# Designing a minibinder against the Mrr restriction endonuclease

Our target is part 1 of the Mrr restriction endonuclease from Micrococcales, possibly a single domain of the protein.

Target sequence: MSDTANIVKESEVPIWPVFVIHVLRVLSTGETLHRRDIVSSAIDSAGLSKSARAETLNTGGLRSEQRLGWAISNLLKAGWIERPVRANYRITPVGRE

Starting minibinder: MSAAERRRAVVRIFNRLLQAMERRIAEKRRRGAMTPEFIRNVDEVQARQLAIYMRLLAGDPDAVAEARRLARDAYELVLKPD

Here is the predicted structure of the unmutated complex.
């Protein structure tokens, strides 16, 4: 693996497990929140710089949003959050640990 | 190795893994090759990342070794060419 092959920017966006912590924090009140509100609040909670928030994937989408999507998806699979209705999420007792 | 050194090591491993996985997923999408099996393999790698990260936060000294093992397994599950 050569340095020149990795001239693509190293991401300023946190790895998605970091976002898991922030999503749980955002949902810690027990309130059911819409996915877009969770994403916005978690980005704020993580303190992403303007450049990190603007960082794009090769496909043109935002890297932060993809990584937050992975965080939400994996929280669901682990049973730490639940989706009582489409696009709306709430923390579970397991997730409060 | 200090807790801070362990965190940096795991974050570095996972950041490299994540960038590689993002590229691989984009390739699969372009080619229409997002099979259920590939999706399941990505899900497995991600579930293990979360578990390892939580062990790291709990101070588990083995989290770095587990992260390295995951990177090797992720090659076989997700990253290797067809």
């Amino acid at each position: 693996m050569s340095d020149t092959a990795n001239i693509v920017k190293e991401s300023e966006v946190p790895i998605w497990p970091v976002f898991v912590i922030h999503v749980l924090r955002v949902l810690s009140t027990g309130e059911t929140l819409h996915r877009r509100d969770i994403v916005s609040s978690a980005i704020d909670s993580a303190g992403l710089s303007k450049s990190a928030r603007a960082e794009t994937l090769n496909t043109g989408g935002l890297r932060s949003e993809q990584r937050l999507g992975w965080a939400i998806s994996n929280l669901l699979k682990a049973g730490w959050i639940e989706r009582p209705v489409r696009a709306n999420y709430r923390i579970t007792p397991v997730g409060r640990e | 190795m200090s807790a801070a050194e362990r965190r940096r090591a795991v974050v570095r491993i996972f950041n490299r893994l994540l960038q590689a996985m993002e590229r691989r997923i984009a390739e699969k999408r372009r080619r229409g090759a997002m099979t259920p099996e590939f999706i399941r393999n990505v899900d497995e790698v991600q579930a293990r990342q979360l578990a390892i990260y939580m062990r790291l936060l709990a101070g588990d000294p083995d989290a770095v070794a587990e992260a390295r093992r995951l990177a090797r397994d992720a090659y076989e599950l997700v990253l290797k060419p067809d």

The structures here are predicted, and every verdict on binding is computed from them rather than measured.

## 1. L50W

We begin on the binder's second helix with L50W, which is predicted to boost binding greatly. Leucine rests against the target's W16 and V20. Tryptophan keeps both and reaches on to P17 and W80, while the binder's M54 loses touch with W80. The broad ring probably covers this hydrophobic patch more fully. This mutant becomes the incumbent, our best design so far.

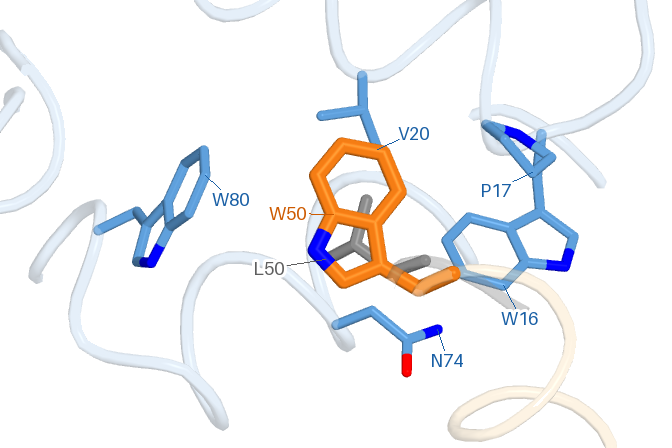
L50W among target residues W16, P17, V20, N74 and W80, with the old side chain gray, the new one orange and the target's residues blue. The close-ups each come from a single predicted structure, whose polar contacts are dashed; the text counts only contacts that most of the models share.

## 2. Y53F

One turn along, Y53F leaves predicted affinity about the same. Tyrosine lies against the target's I15, P17 and V18, and phenylalanine trades I15 for I21. The hydroxyl looks dispensable among these nonpolar neighbors, but with nothing gained, the incumbent keeps its tyrosine.

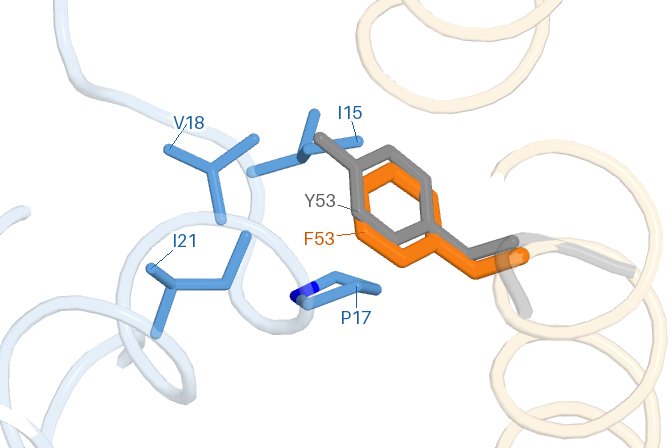
Y53F with the target's I15, P17, V18 and I21.

## 3. A26V

On the first helix, A26V is expected to reduce affinity. Alanine only grazes the target's N58 and T59, whereas valine presses against T59. The added contact doesn't explain the loss, though a β-branched residue may suit the helix less well. Alanine stays.

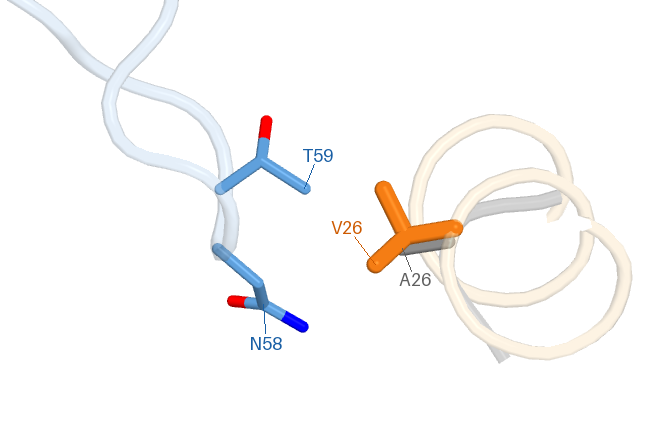
A26V beside the target's N58 and T59.

## 4. N15W

Next comes N15W, also on the first helix, and it is predicted to diminish binding sharply. Asparagine sits against the target's I15 and hydrogen-bonds to R67 and the backbone of S11. With tryptophan, the binder can't be placed reliably. A bulky, rigid ring may fit poorly in this polar niche, and we keep the incumbent.

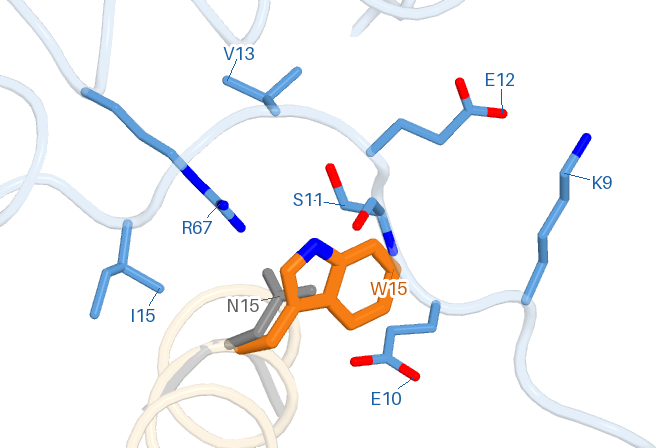
N15W, overlaid on the incumbent's pose, near the target's S11, I15 and R67.

## 5. Q19N

Shortening a first-helix side chain with Q19N is expected to reduce affinity greatly. Glutamine hydrogen-bonds to the backbone of the target's K9 and S11 and lies along E10 and S11. Asparagine bonds to the target's R63 and R67 instead, and the binder's E22 no longer packs against R63. The amide apparently needs glutamine's length to reach the loop, so Q19 remains.

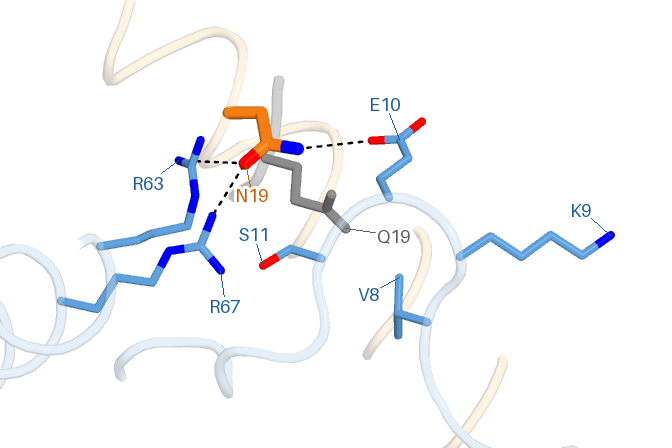
Q19N with the target's K9, E10, S11, R63 and R67.

## 6. R30Q

Predicted binding hardly moves with R30Q, late in the first helix. Arginine just brushes the target's N58, and glutamine finds no lasting partner. There seems to be little at stake at this edge, and the incumbent stands.

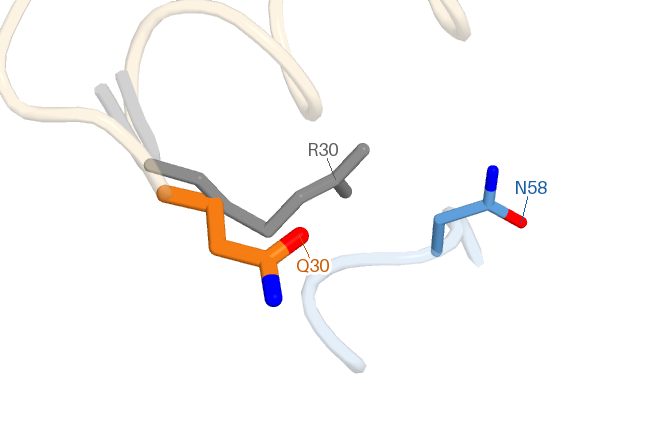
R30Q near the target's N58.

## 7. R12N

Earlier in that helix, R12N is predicted to diminish binding. Arginine forms a salt bridge with the target's E10, while the shorter, neutral asparagine makes no consistent contact. Losing touch with E10 may account for the cost, and we drop the mutation.

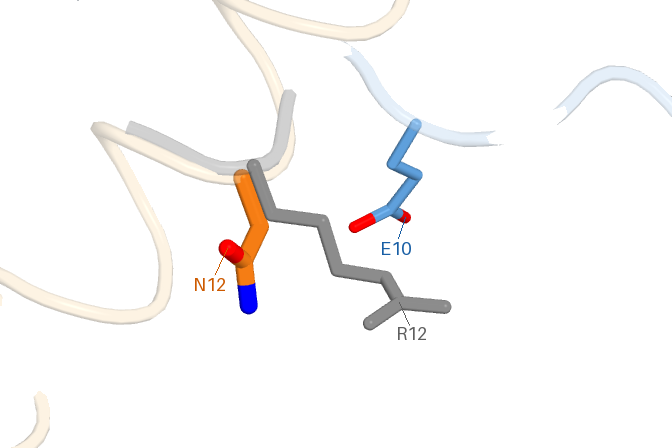
R12N opposite the target's E10.

## 8. R12Y

At the same position, R12Y is expected to leave affinity essentially unchanged. The salt bridge goes again, but tyrosine rests against the target's E10. This suggests that packing can stand in for the charge pair. The incumbent retains arginine.

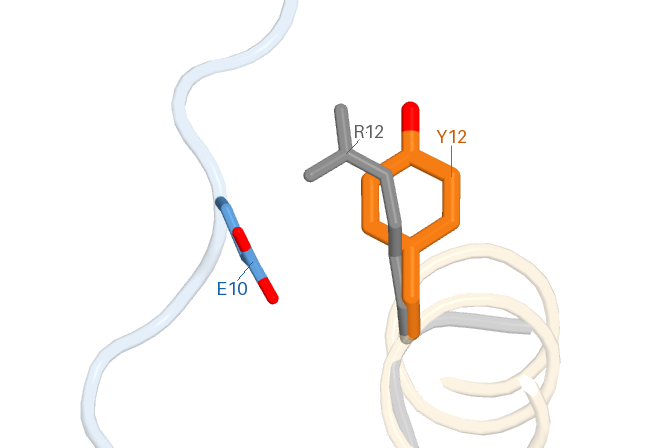
R12Y opposite the target's E10.

## 9. E22Q

Now take E22Q on the first helix, which is expected to reduce affinity severely. Glutamate forms salt bridges with the target's R63 and R67 and packs against L57, R63 and W70. Glutamine keeps L57 and W70, touches Q66 and hydrogen-bonds to T59, but loses the arginines. The binder's Q19 also lets go of the target's S11. Since the two side chains are so alike in shape, charge is the likely difference. We keep E22.

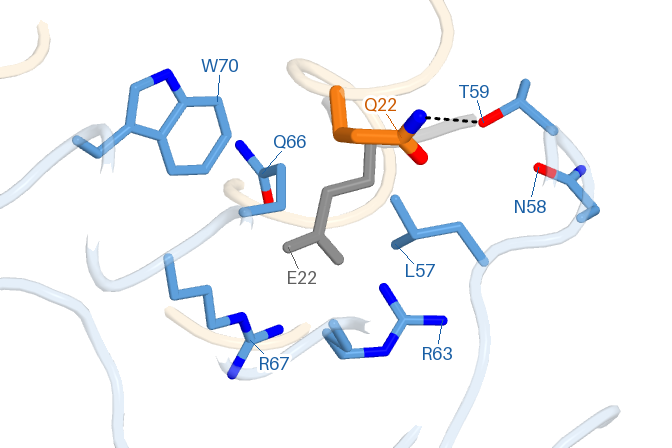
E22Q amid the target's L57, T59, R63, Q66, R67 and W70.

## 10. L18D

A turn earlier, L18D is predicted to boost binding. Leucine lies against the target's I15, W16, R67 and W70. Aspartate still touches I15, R67 and W70, and adds a hydrogen bond to the W16 backbone and a salt bridge with R67. The binder's M21 also settles against W70. A short carboxylate seems to satisfy polar groups that leucine can only cover. The new incumbent carries D18 along with W50.

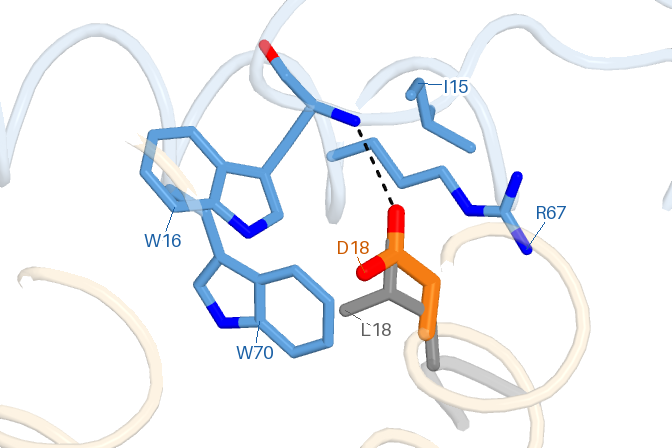
L18D with the target's I15, W16, R67 and W70.

## 11. E22M and Q46L

Together, E22M on the first helix and Q46L on the second are predicted to diminish binding greatly. Methionine touches the target's Q66 and W70 but gives up L57 and the salt bridges to R63 and R67. Leucine keeps glutamine's packing on the target's W16 and W70 without its hydrogen bond to N74. Nearby, the binder's N15 and D18 lose contacts as well. The lost charge echoes E22Q, but we can't divide the cost between the mutations, and neither is kept.

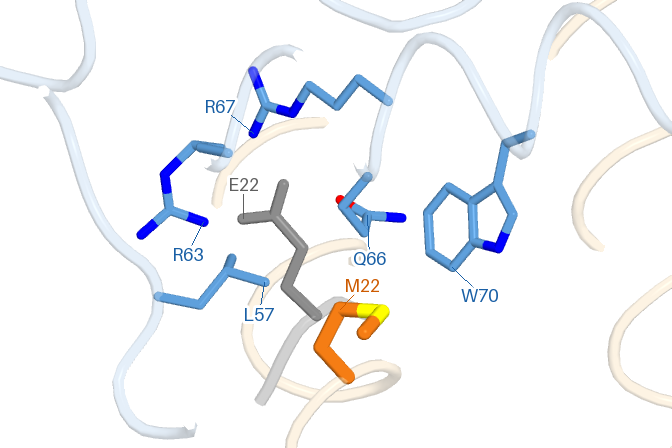
E22M with the target's L57, R63, Q66, R67 and W70.

## 12. N15R

Back on the first helix, N15R makes little difference to expected affinity. Arginine preserves asparagine's contacts with the target's I15 and S11 backbone, and swaps the R67 hydrogen bond for a salt bridge with E10. However, the binder's Q19 loses its bonds to the target's loop, so gains and losses may cancel. Unlike tryptophan, a long residue that is flexible and polar appears to fit. The incumbent is unchanged.

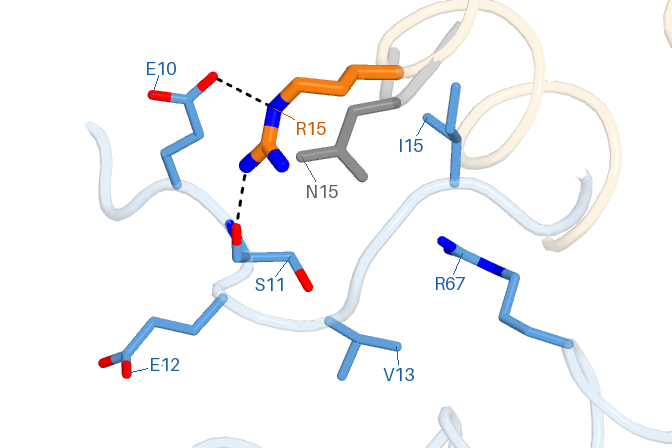
N15R near the target's E10, S11, I15 and R67.

## 13. R12M and D18G

The first-helix pair R12M and D18G is expected to reduce affinity. In this incumbent, R12 only skims the target's E10, and methionine does likewise. Glycine gives up aspartate's bonds to the target's W16 and R67, and the binder's M21 comes away from W70. The contacts point toward D18G, although neither mutation is tested alone. We discard both.

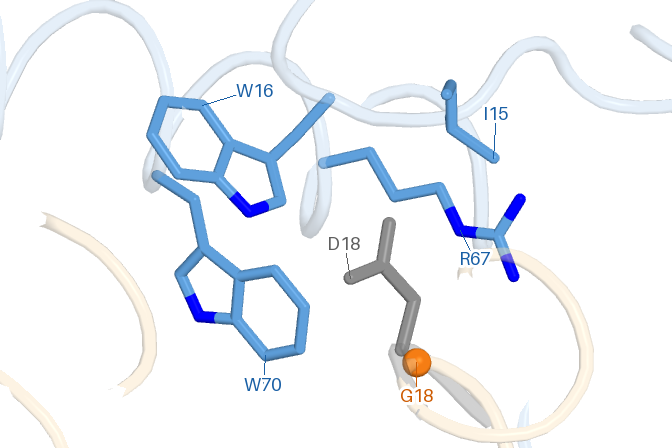
D18G with the target's I15, W16, R67 and W70.

## 14. L17E and D73E

Combining L17E on the first helix with D73E on the third is expected to enhance affinity. Neither position contacts the target consistently, before or after. Elsewhere, the binder's V11 meets the target's I15, and W50 picks up the target's N74 and L75. Meanwhile, the binder's D18 loses its I15 contact and R67 salt bridge, and Q49 its packing on W16. The effect may be indirect, but these shifts don't clearly explain it or single out either mutation. Both join the incumbent.

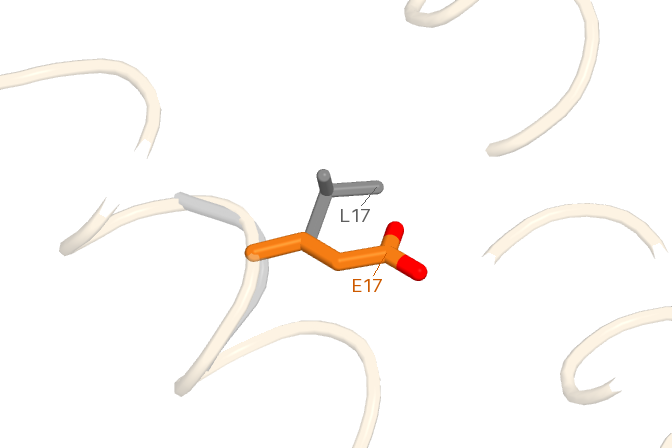
L17E, with no target residue close enough to be drawn.

## 15. D43V and A47V

On the second helix, D43V with A47V is predicted to diminish binding drastically. In the incumbent, aspartate forms a salt bridge with the target's K77, and alanine lightly touches N74. The mutant has no dependable bound structure. Lost charge, crowding or a less stable helix could each contribute, and we carry neither valine forward.

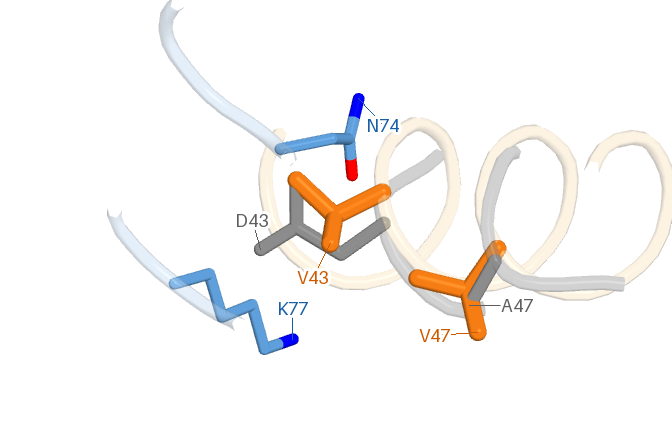
D43V and A47V beside the target's N74 and K77.

## 16. Y53E

A steep reduction in affinity is expected for Y53E, on the same helix. Tyrosine covers the target's I15, P17 and V18, and with glutamate the prediction settles on no trustworthy arrangement. Since phenylalanine is tolerated, the likely trouble is replacing a ring with a charge on a nonpolar surface. Tyrosine stays.

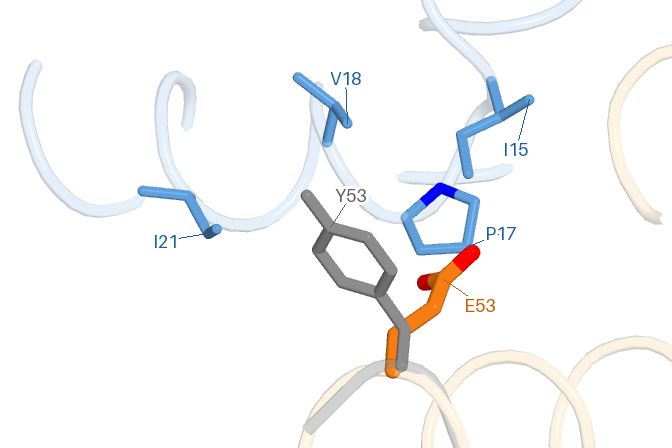
Y53E, overlaid on the incumbent's pose, with the target's I15, P17, V18 and I21.

## 17. D18W

On the first helix, D18W is predicted to diminish binding greatly. Aspartate hydrogen-bonds to the backbone of the target's W16 and nestles against R67 and W70. Tryptophan leaves the binding mode uncertain. Leucine fits here without that bond, so excess bulk is a plausible cause. The incumbent holds.

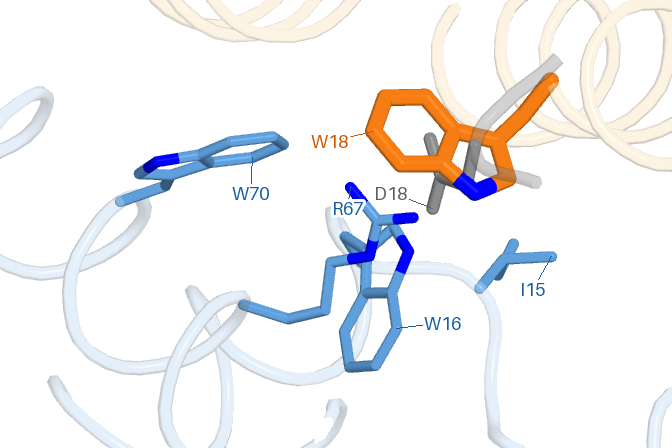
D18W with the target's I15, W16, R67 and W70.

## What this target wants

The best design overall carries L17E, L18D, L50W and D73E. It has a confidently modelled interface and is expected to bind much more strongly than the starting design.

Final sequence: MSAAERRRAVVRIFNREDQAMERRIAEKRRRGAMTPEFIRNVDEVQARQWAIYMRLLAGDPDAVAEARRLAREAYELVLKPD

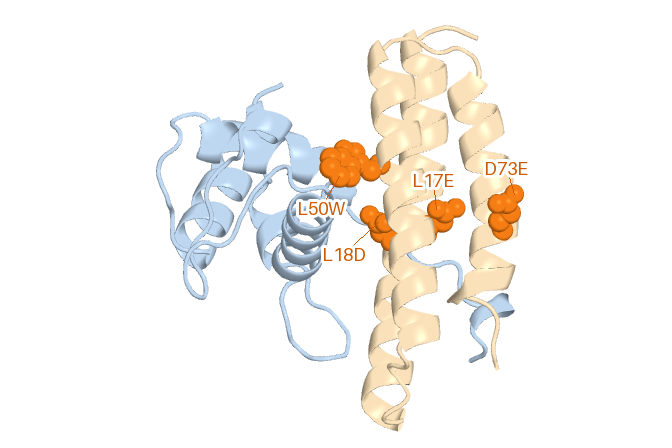
The final complex, with the target pale blue, the binder pale orange and the side chains that differ from the start as orange spheres.

On the binder's second helix, the predictions favor aromatic rings over the target's hydrophobic surface: tryptophan at 50, reaching from W16 to W80, and tyrosine or phenylalanine at 53, over P17 and V18. They also support keeping the binder's D43, A47 and Q46, near the target's K77 and N74, though these are only changed in double mutants.

On the first helix, they favor well-fitted polar residues: glutamate at 22 for the target's R63 and R67, aspartate at 18 for the W16 backbone, glutamine at 19 for the K9–S11 loop, and asparagine or arginine at 15. Around these, the binder's V11 and F14 cover the target's I15, while M21 and I25 cover W70. Away from the interface, glutamates at 17 and 73 are favored as a pair, for unclear reasons.

The predictions argue against tryptophan at binder positions 15 or 18, removing the charge at 22, asparagine at 12 or 19, valine at 26 and glutamate at 53.